A minibinder against an actinomycete tetratricopeptide repeat protein

The starting design was a 65-residue minibinder, with two helices and a C-terminal tail, that lay along the helical repeats of a tetratricopeptide repeat-containing protein from Actinomycetes.

Starting binder: MKALSPRYRRIAERARRNAAEVLREIASGLLSEEEVEEAREHLAAAEELLATIGLYYDLSTGYPQ

Target: PVRERVLGAEHPDTLVTRNNLAWWTGSAGDGVAARDQLAALLPVRERVLGAEHPDTLVTRNNLAWWTGSAGDGAAARDQYAALLPVRERVLGAEHPDTLSTRHGLAEWTGSAGDGAAARDQYAALLPVQERVLGAEHPHTLSTRHNLAEWTGSAGDGVAARDQYAALLPVRERVLGAEHPHTLTTRHGLAWWTGSAGDVVAAREQLAALLPVQERVLGAKHPDTLSTRQSLAWWKTRKAGRR

Modelled complex:
């Protein structure tokens, strides 16, 4: 082709660096900056590589994530919904990057207010991840966790409790009993145990979890504060209280 | 402004709804003295959680810690 190459600043390797720096910017806590950096990068990658180049699609995927994290969950959902068919065509329906887009779509669909759709999207994703990635792959286990959470949020707290109960021993074995993701599964199990009607068990489970989180994460860590708040909530939910 | 995961957004929303419920229960005048103390403990825990998370959520109103 006769397309003129742009020096250094638009070299594909430089654009990879810009994409990765934006991701790290958001991971360090500045999601608005991450979104803005990816929004600026996207048209450059589209021009240099083409709109459907796999690396351009990575930037679209990352932009959707940080769009939602910066506060616009409905826009994030719409961005993932638009990206998914492109990745399915370009990479294939079972490509790990396509599955990543399905995960993002499910999560931001729920965050935008449609918990039943999020549950259904995670339920459809799970068997594909089990086959392609394996039943104990971190992304498969994350999908099981999110399916349980959205199942409960969609109104089926008994099913959510049972899903968390089945997941917990797997995460304990694969990640360890004190791994942060194992602890979030313990919290989910306790919450939906209470929601399913067993307030005493919920309080006992949260009371047992709290000192572990205080030691591992610190007393002021948001997950520790969430457990403390949940324990306090279930203390207010005695039999006969309105 | 820090990024706030979908999980923490859900935690904050639930905490707000539950705090509102407890406030209505206190206002009803029907709680025992012990129940009011439990409700106050919950509200204190919810406030600390929301303040920690809410610094990231409440950017449009401009009242960070």

On the binder's first helix, Arg7, Arg10 and Arg14 formed salt bridges with the target's Asp223, Glu107 and Glu149, while Pro6 rested against the target's Trp65 and Trp108. The second helix ran along the target's C-terminal end, with Leu49 against target residues Leu225, Ser226 and Gln229.

All structures and binding changes here came from computational prediction, and none was measured. Each design was compared with its parent, the best design up to that point.

In the G54P design, the predicted interaction with the target was strengthened. Position 54, at the end of the second helix, had no stable target contact as either glycine or proline. Elsewhere, the binder's Leu49 reached the target's Pro222, and Leu59 reached the target's Ser27. Proline restricts the backbone, so it may have helped to set the path of the tail. This design became the parent.

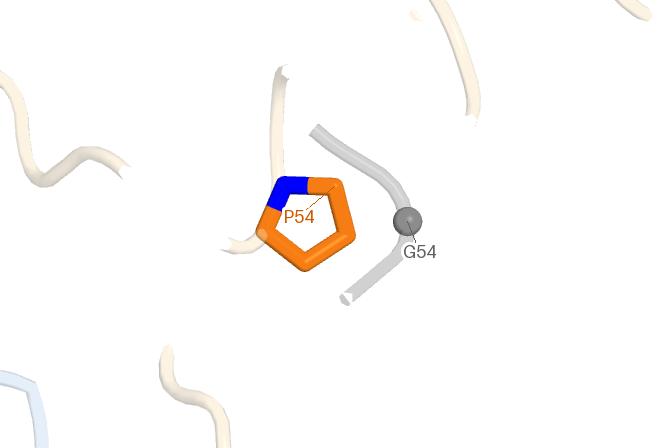
G54P with the old binder overlaid on the new pose, using gray for old side chains, orange for new and blue for target residues, none of which is close enough to appear here. Throughout, dashed lines are the polar contacts of just the one model drawn; the text follows the consensus of the predictions, so the two can differ.

The design carrying E41D/Y63L matched the parent in predicted binding. Glu41 had only grazed the target's Ala232, and aspartate made no lasting contact. In the tail, Leu63 kept the tyrosine's contact with the target's His103 but gave up Ser100 and His139. The large ring seemed dispensable in this setting, and the parent was retained.

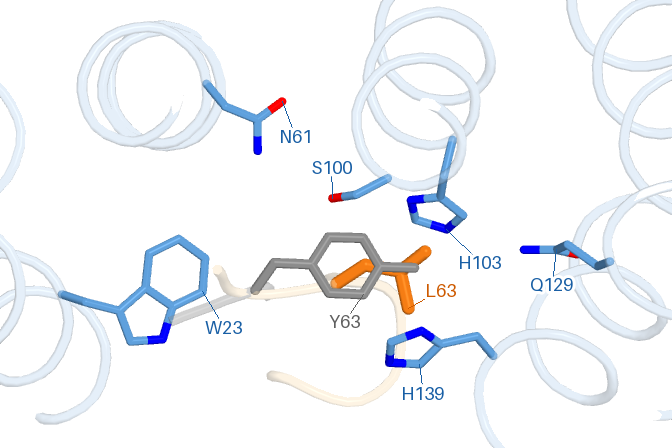
Y63L among target residues including Ser100, His103 and His139.

For A45E/Y57L, the computed verdict was unfavorable. Glu45 reached more of the target than alanine had, adding Arg228 and Ala232 to Gln229. Tyr57, however, had hydrogen-bonded to the target's Trp65 and Ser69 and leaned on Trp66. Leucine cannot make those side-chain bonds, and it shifted to the target's Ser27, Ala28 and Gly29. That loss was a plausible cause, although the two substitutions were not separated.

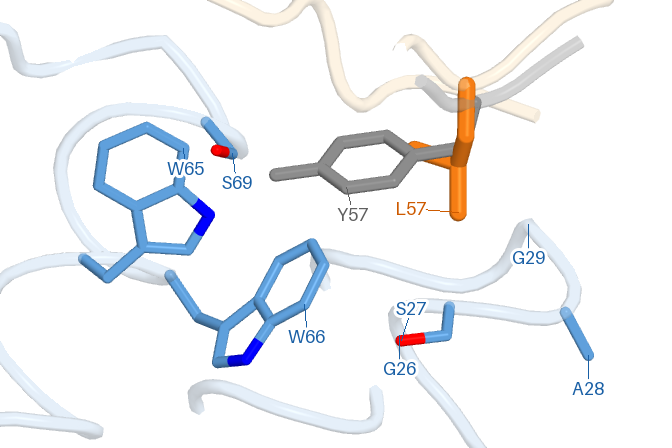
Y57L with target residues Gly26 to Gly29, Trp65, Trp66 and Ser69.

With A45N/L49Y, predicted affinity fell far below the parent's. The binder could no longer be placed reliably, so there were no new contacts to interpret. In the parent, Ala45 and Leu49 sat a helical turn apart, both against the target's Gln229. Enlarging both at once may have crowded that face.

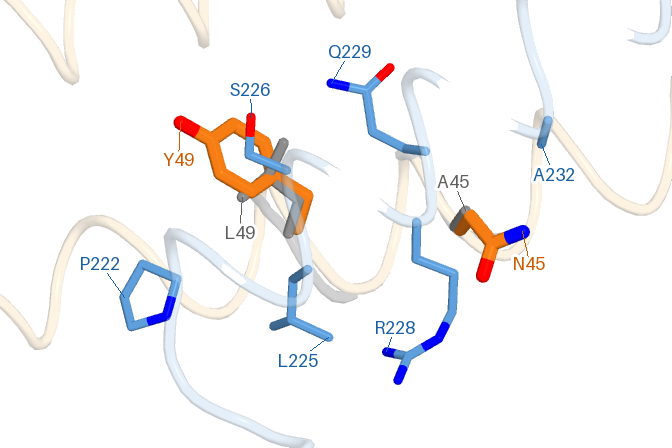
A45N/L49Y near target residues including Pro222, Leu225, Ser226 and Gln229.

In the P6R/S60A design, the modelled interaction was greatly weakened, again without a trustworthy pose. Pro6 had fitted against the target's Trp65, Glu107 and Trp108, and Ser60 against its His181. A long, charged arginine may be a poor replacement for a compact ring beside tryptophans, but the serine substitution could also have contributed.

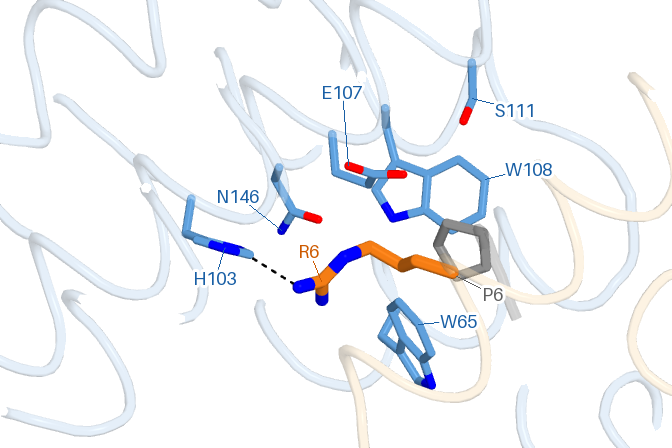
P6R near target residues including Trp65, Glu107 and Trp108.

The binder carrying R10A/I11V was predicted to underperform the parent by a wide margin. Alanine lost both Arg10's salt bridge to the target's Glu107 and its packing on Trp150, whereas Val11 brushed the target's Ser226 much as isoleucine had. The binder's Tyr57 also let go of the target's Ser69. The contacts pointed to the missing arginine as the likelier cause.

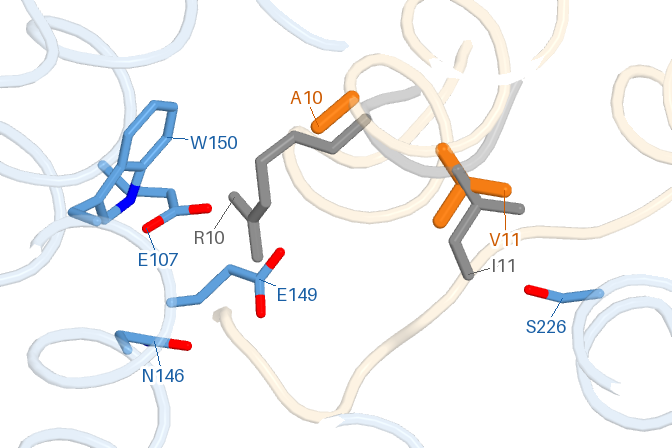
R10A/I11V with target residues including Glu107, Trp150 and Ser226.

For E41L/P64L, the predicted effect on binding was neutral. Leucine at 41 stayed clear of the target, as aspartate had earlier. Leu64 gave up the proline's contact with the target's Trp23 at no apparent net cost. Neither substitution was kept.

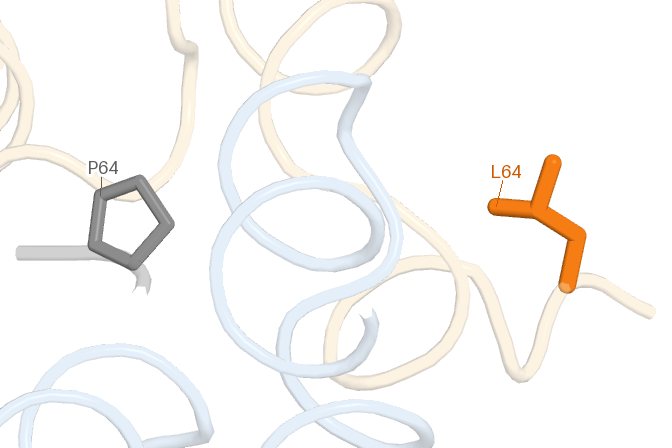
P64L with the old binder overlaid on the new pose and no target residue near enough to draw.

With G62D/Q65F, computed affinity rose. Gly62 had only skimmed the surface, but aspartate packed against the target's Trp65 and His103 and hydrogen-bonded to the histidine, despite the like charge of the target's nearby Glu107. At the binder's terminus, Phe65 traded glutamine's contact with the target's Val58 for one with Trp23, and the binder's Pro64 gained the target's Trp65. Either substitution could have helped secure the tail, and both were carried forward.

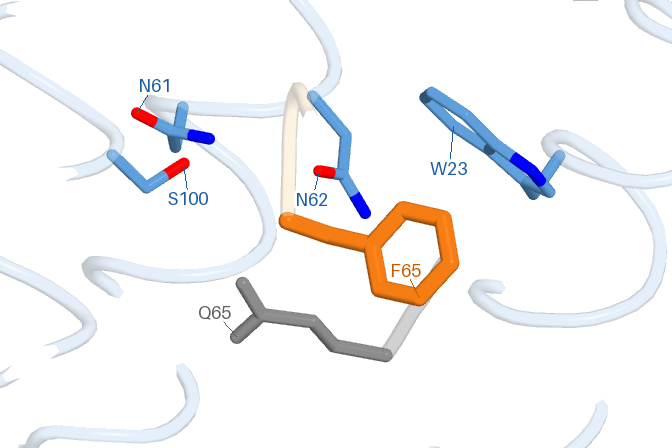
Q65F with the old binder overlaid on the new pose, beside target residues Trp23, Asn61, Asn62 and Ser100.

In the R14F design, the predicted interaction was much weaker. Arg14 had paired its charge with the target's Glu149 while lying against Trp191. Phenylalanine did neither, making only glancing contact with the target's Glu149 and Ser153. As a lone substitution, it tied the loss to this position.

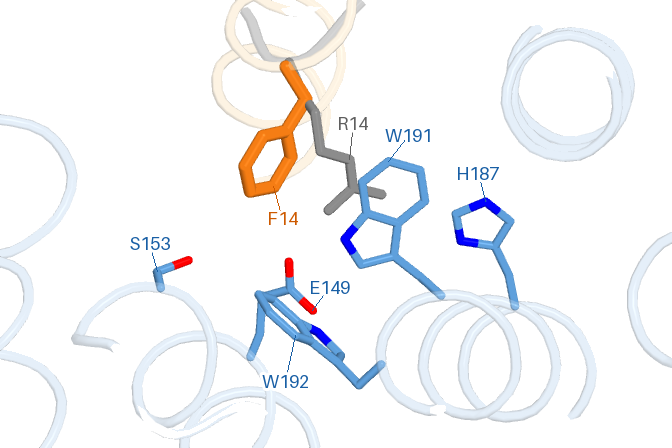
R14F with target residues including Glu149, Ser153 and Trp191.

The design carrying N18Y/Y56F fell far short of the parent in modelled binding. Tyr18 added the target's Gln229 and Ala232 to the asparagine's contact with Trp233, and Phe56 stayed on the target's Pro222 while adding His221. However, the binder's Val22 left the target's Trp233, and its Glu25 and Glu38 lost their salt bridges to the target's Arg237 and Lys238. The bulky tyrosine may have displaced this end of the binder, though it was not tested alone.

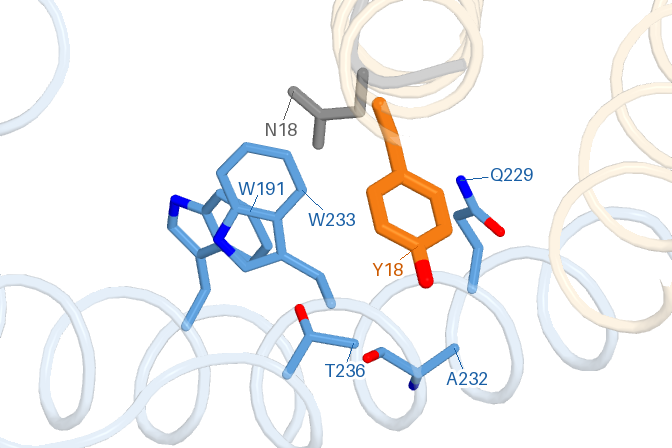
N18Y with target residues including Gln229, Ala232 and Trp233.

For R14M, the computed verdict was unfavorable, though less so than for phenylalanine. Flexible methionine preserved the packing on the target's Trp191 but could not form the salt bridge to Glu149. Together, the two designs suggested that arginine contributed through both its charge and its long side chain.

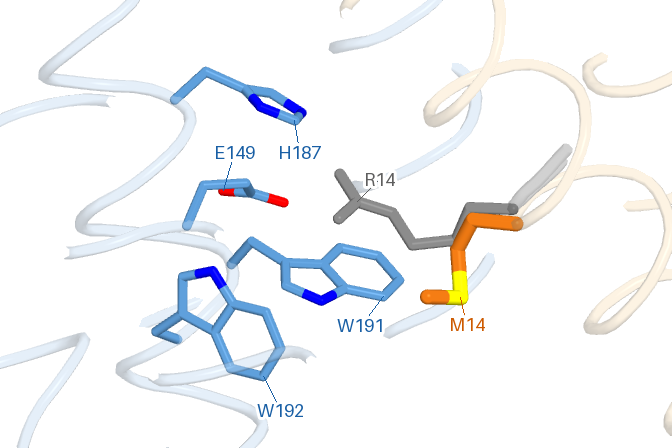
R14M with target residues Glu149, His187, Trp191 and Trp192.

With Y57I, predicted affinity was lowered. Isoleucine lost the tyrosine's hydrogen bonds to the target's Trp65 and Ser69 and its packing on Trp66, and only brushed Gly26 and Ser27. This echoed the earlier leucine design and suggested that the site called for tyrosine's reach and polar tip as well as hydrophobic bulk.

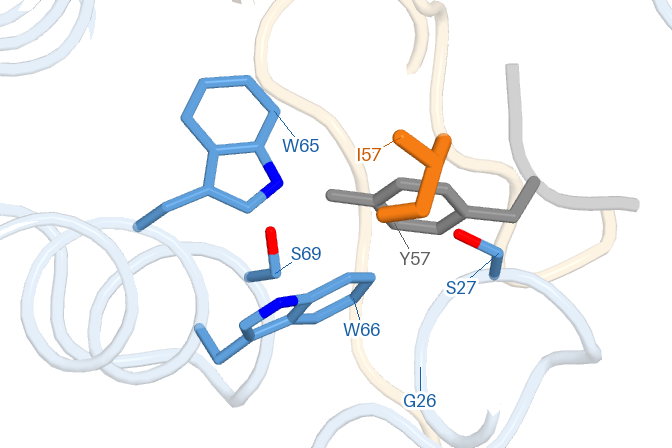
Y57I with target residues Gly26, Ser27, Trp65, Trp66 and Ser69.

In the E38H/A46W design, the modelled interaction was weakened. Histidine gave up Glu38's salt bridge to the target's Lys238 for faint contact with Lys235 and Thr236. Trp46, for all its size, engaged the target's Gln229 no more than alanine had. The lost charge pair was the clearest change, but a cost from the tryptophan could not be excluded.

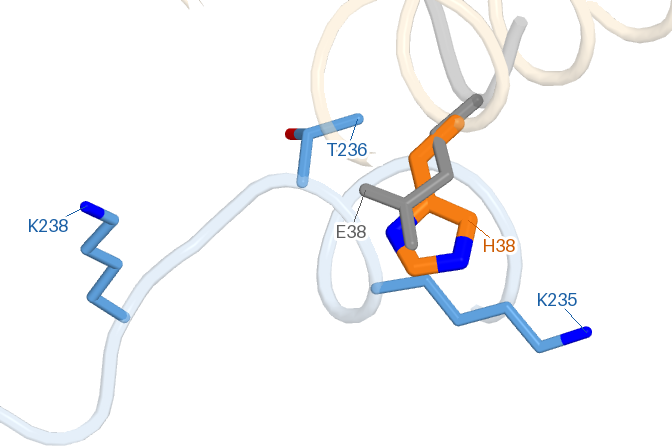
E38H with target residues Lys235, Thr236 and Lys238.

The binder carrying R16E/A46V outperformed the parent in predicted binding. Valine turned alanine's marginal contact with the target's Gln229 into real packing, perhaps because a small branched side chain fitted the gap. Position 16 stayed off the target with either charge, so the contacts could not explain any part it played. This design became the parent.

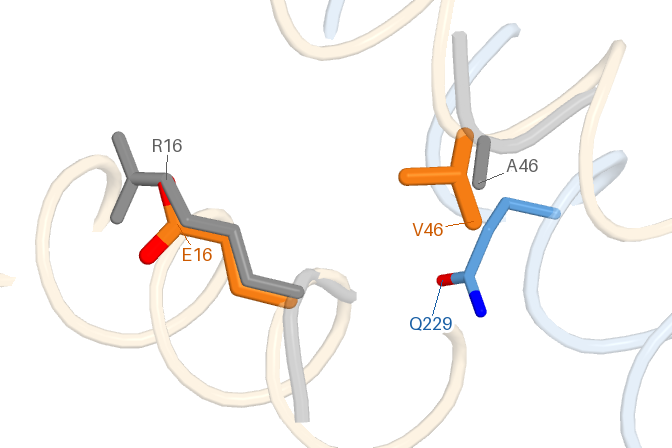
R16E/A46V, with the target's Gln229 drawn.

For L49Y, the computed verdict was neutral, and leucine was retained. Tyrosine kept the contacts with the target's Pro222, Leu225 and Ser226, but Gln229 lost touch with this position and with the binder's His42 and Val46. The earlier collapse of A45N/L49Y therefore probably involved Asn45 or the combination, although the parent had changed since then.

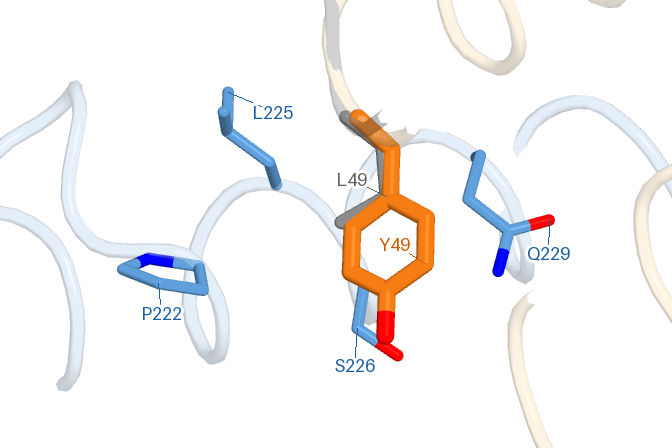
L49Y with target residues Pro222, Leu225, Ser226 and Gln229.

With L23R/L59F, predicted affinity was raised. Leu59 had only grazed the target's Trp23 and Ser27, while phenylalanine packed against both and reached Trp66, as might be expected of a broad ring among tryptophans. The binder's position 23 had no stable contact before or after. Phe59 was thus the likelier contributor, and both substitutions were kept.

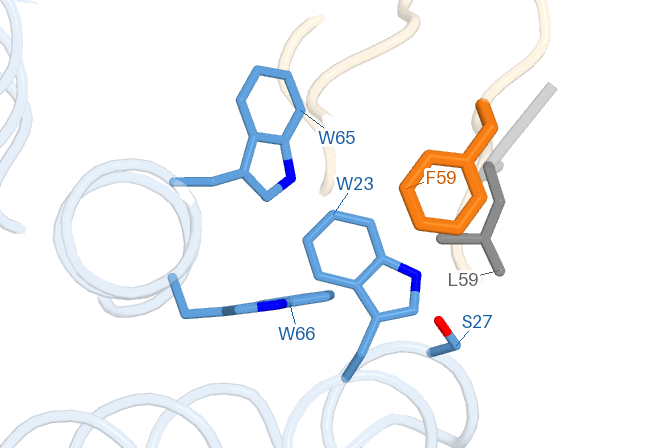
L59F with target residues Trp23, Ser27, Trp65 and Trp66.

In the R7Y/R10F design, the predicted interaction was weakened. Tyr7 still touched the target's Thr184 and Phe10 its Glu149, but the salt bridges to the target's Asp223 and Glu107 were gone, along with the packing on Trp150. Neutral rings apparently could not stand in for arginines facing these acidic residues.

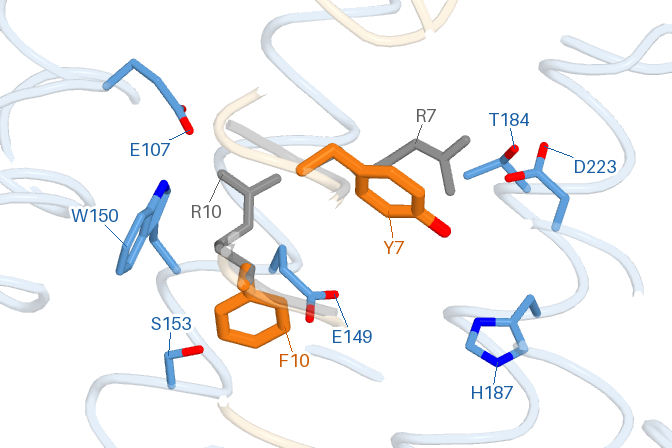
R7Y/R10F with target residues including Glu107, Glu149, Trp150, Thr184 and Asp223.

The design carrying P6H/R14W underperformed the parent in computed binding. His6 kept the proline's contacts and added a hydrogen bond to the target's Glu107. Trp14 packed on the target's His187, Trp191 and Gln229 but lacked the salt bridge to Glu149. The binder's Leu4 and Tyr8 also lost hydrogen bonds to the target's Ser69 and Asp223. The result fitted the other replacements of Arg14, though His6 may have shared the cost.

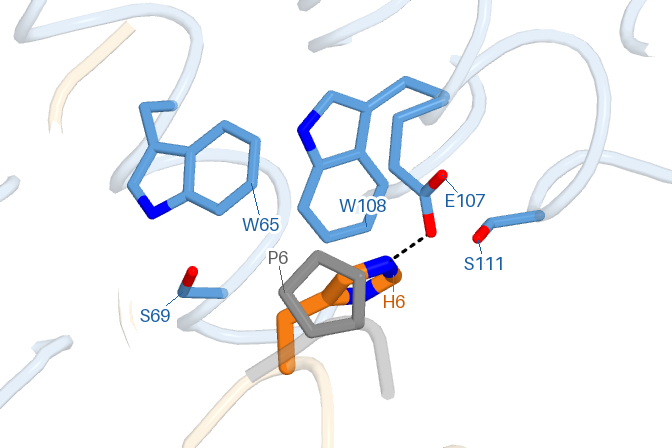
P6H with target residues including Trp65, Glu107 and Trp108.

The best design overall carried R16E/L23R/A46V/G54P/L59F/G62D/Q65F. It was predicted to bind far better than the starting design, with a confidently modelled interface.

Final binder: MKALSPRYRRIAERAERNAAEVRREIASGLLSEEEVEEAREHLAAVEELLATIPLYYDFSTDYPF

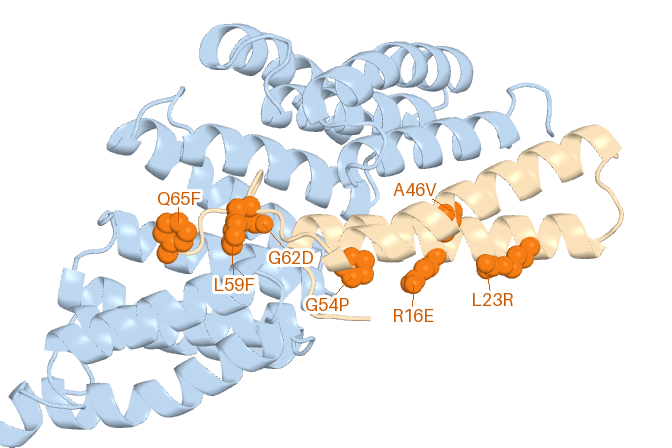
The final complex, with the target in pale blue, the binder in pale orange and the side chains that differ from the start as orange spheres.

Overall, the predictions favored keeping binder arginines at 7, 10 and 14, opposite the target's Asp223, Glu107 and Glu149. The evidence was most direct for Arg14. They also favored Tyr57, hydrogen-bonded to the target's Trp65 and Ser69, and, less directly, Pro6 against the target's tryptophans and Glu38 facing its Lys238. Along the second helix, small nonpolar residues at 45 and 46 suited the target's Gln229, while 49 accepted leucine or tyrosine and 41 tolerated change.

The predicted gains came mostly from designs that altered the tail or its base. These had proline at 54, phenylalanine at 59 among the target's tryptophans, and aspartate at 62 bonded to the target's His103. The accompanying Phe65 did not keep a clear contact in the final model. The changes to avoid, by these predictions, were neutral replacements for the salt-bridging residues, aliphatic side chains at 57 and, more tentatively, larger ones at 6, 18 and 45. Extra packing did not rescue designs that had lost those salt bridges or hydrogen bonds.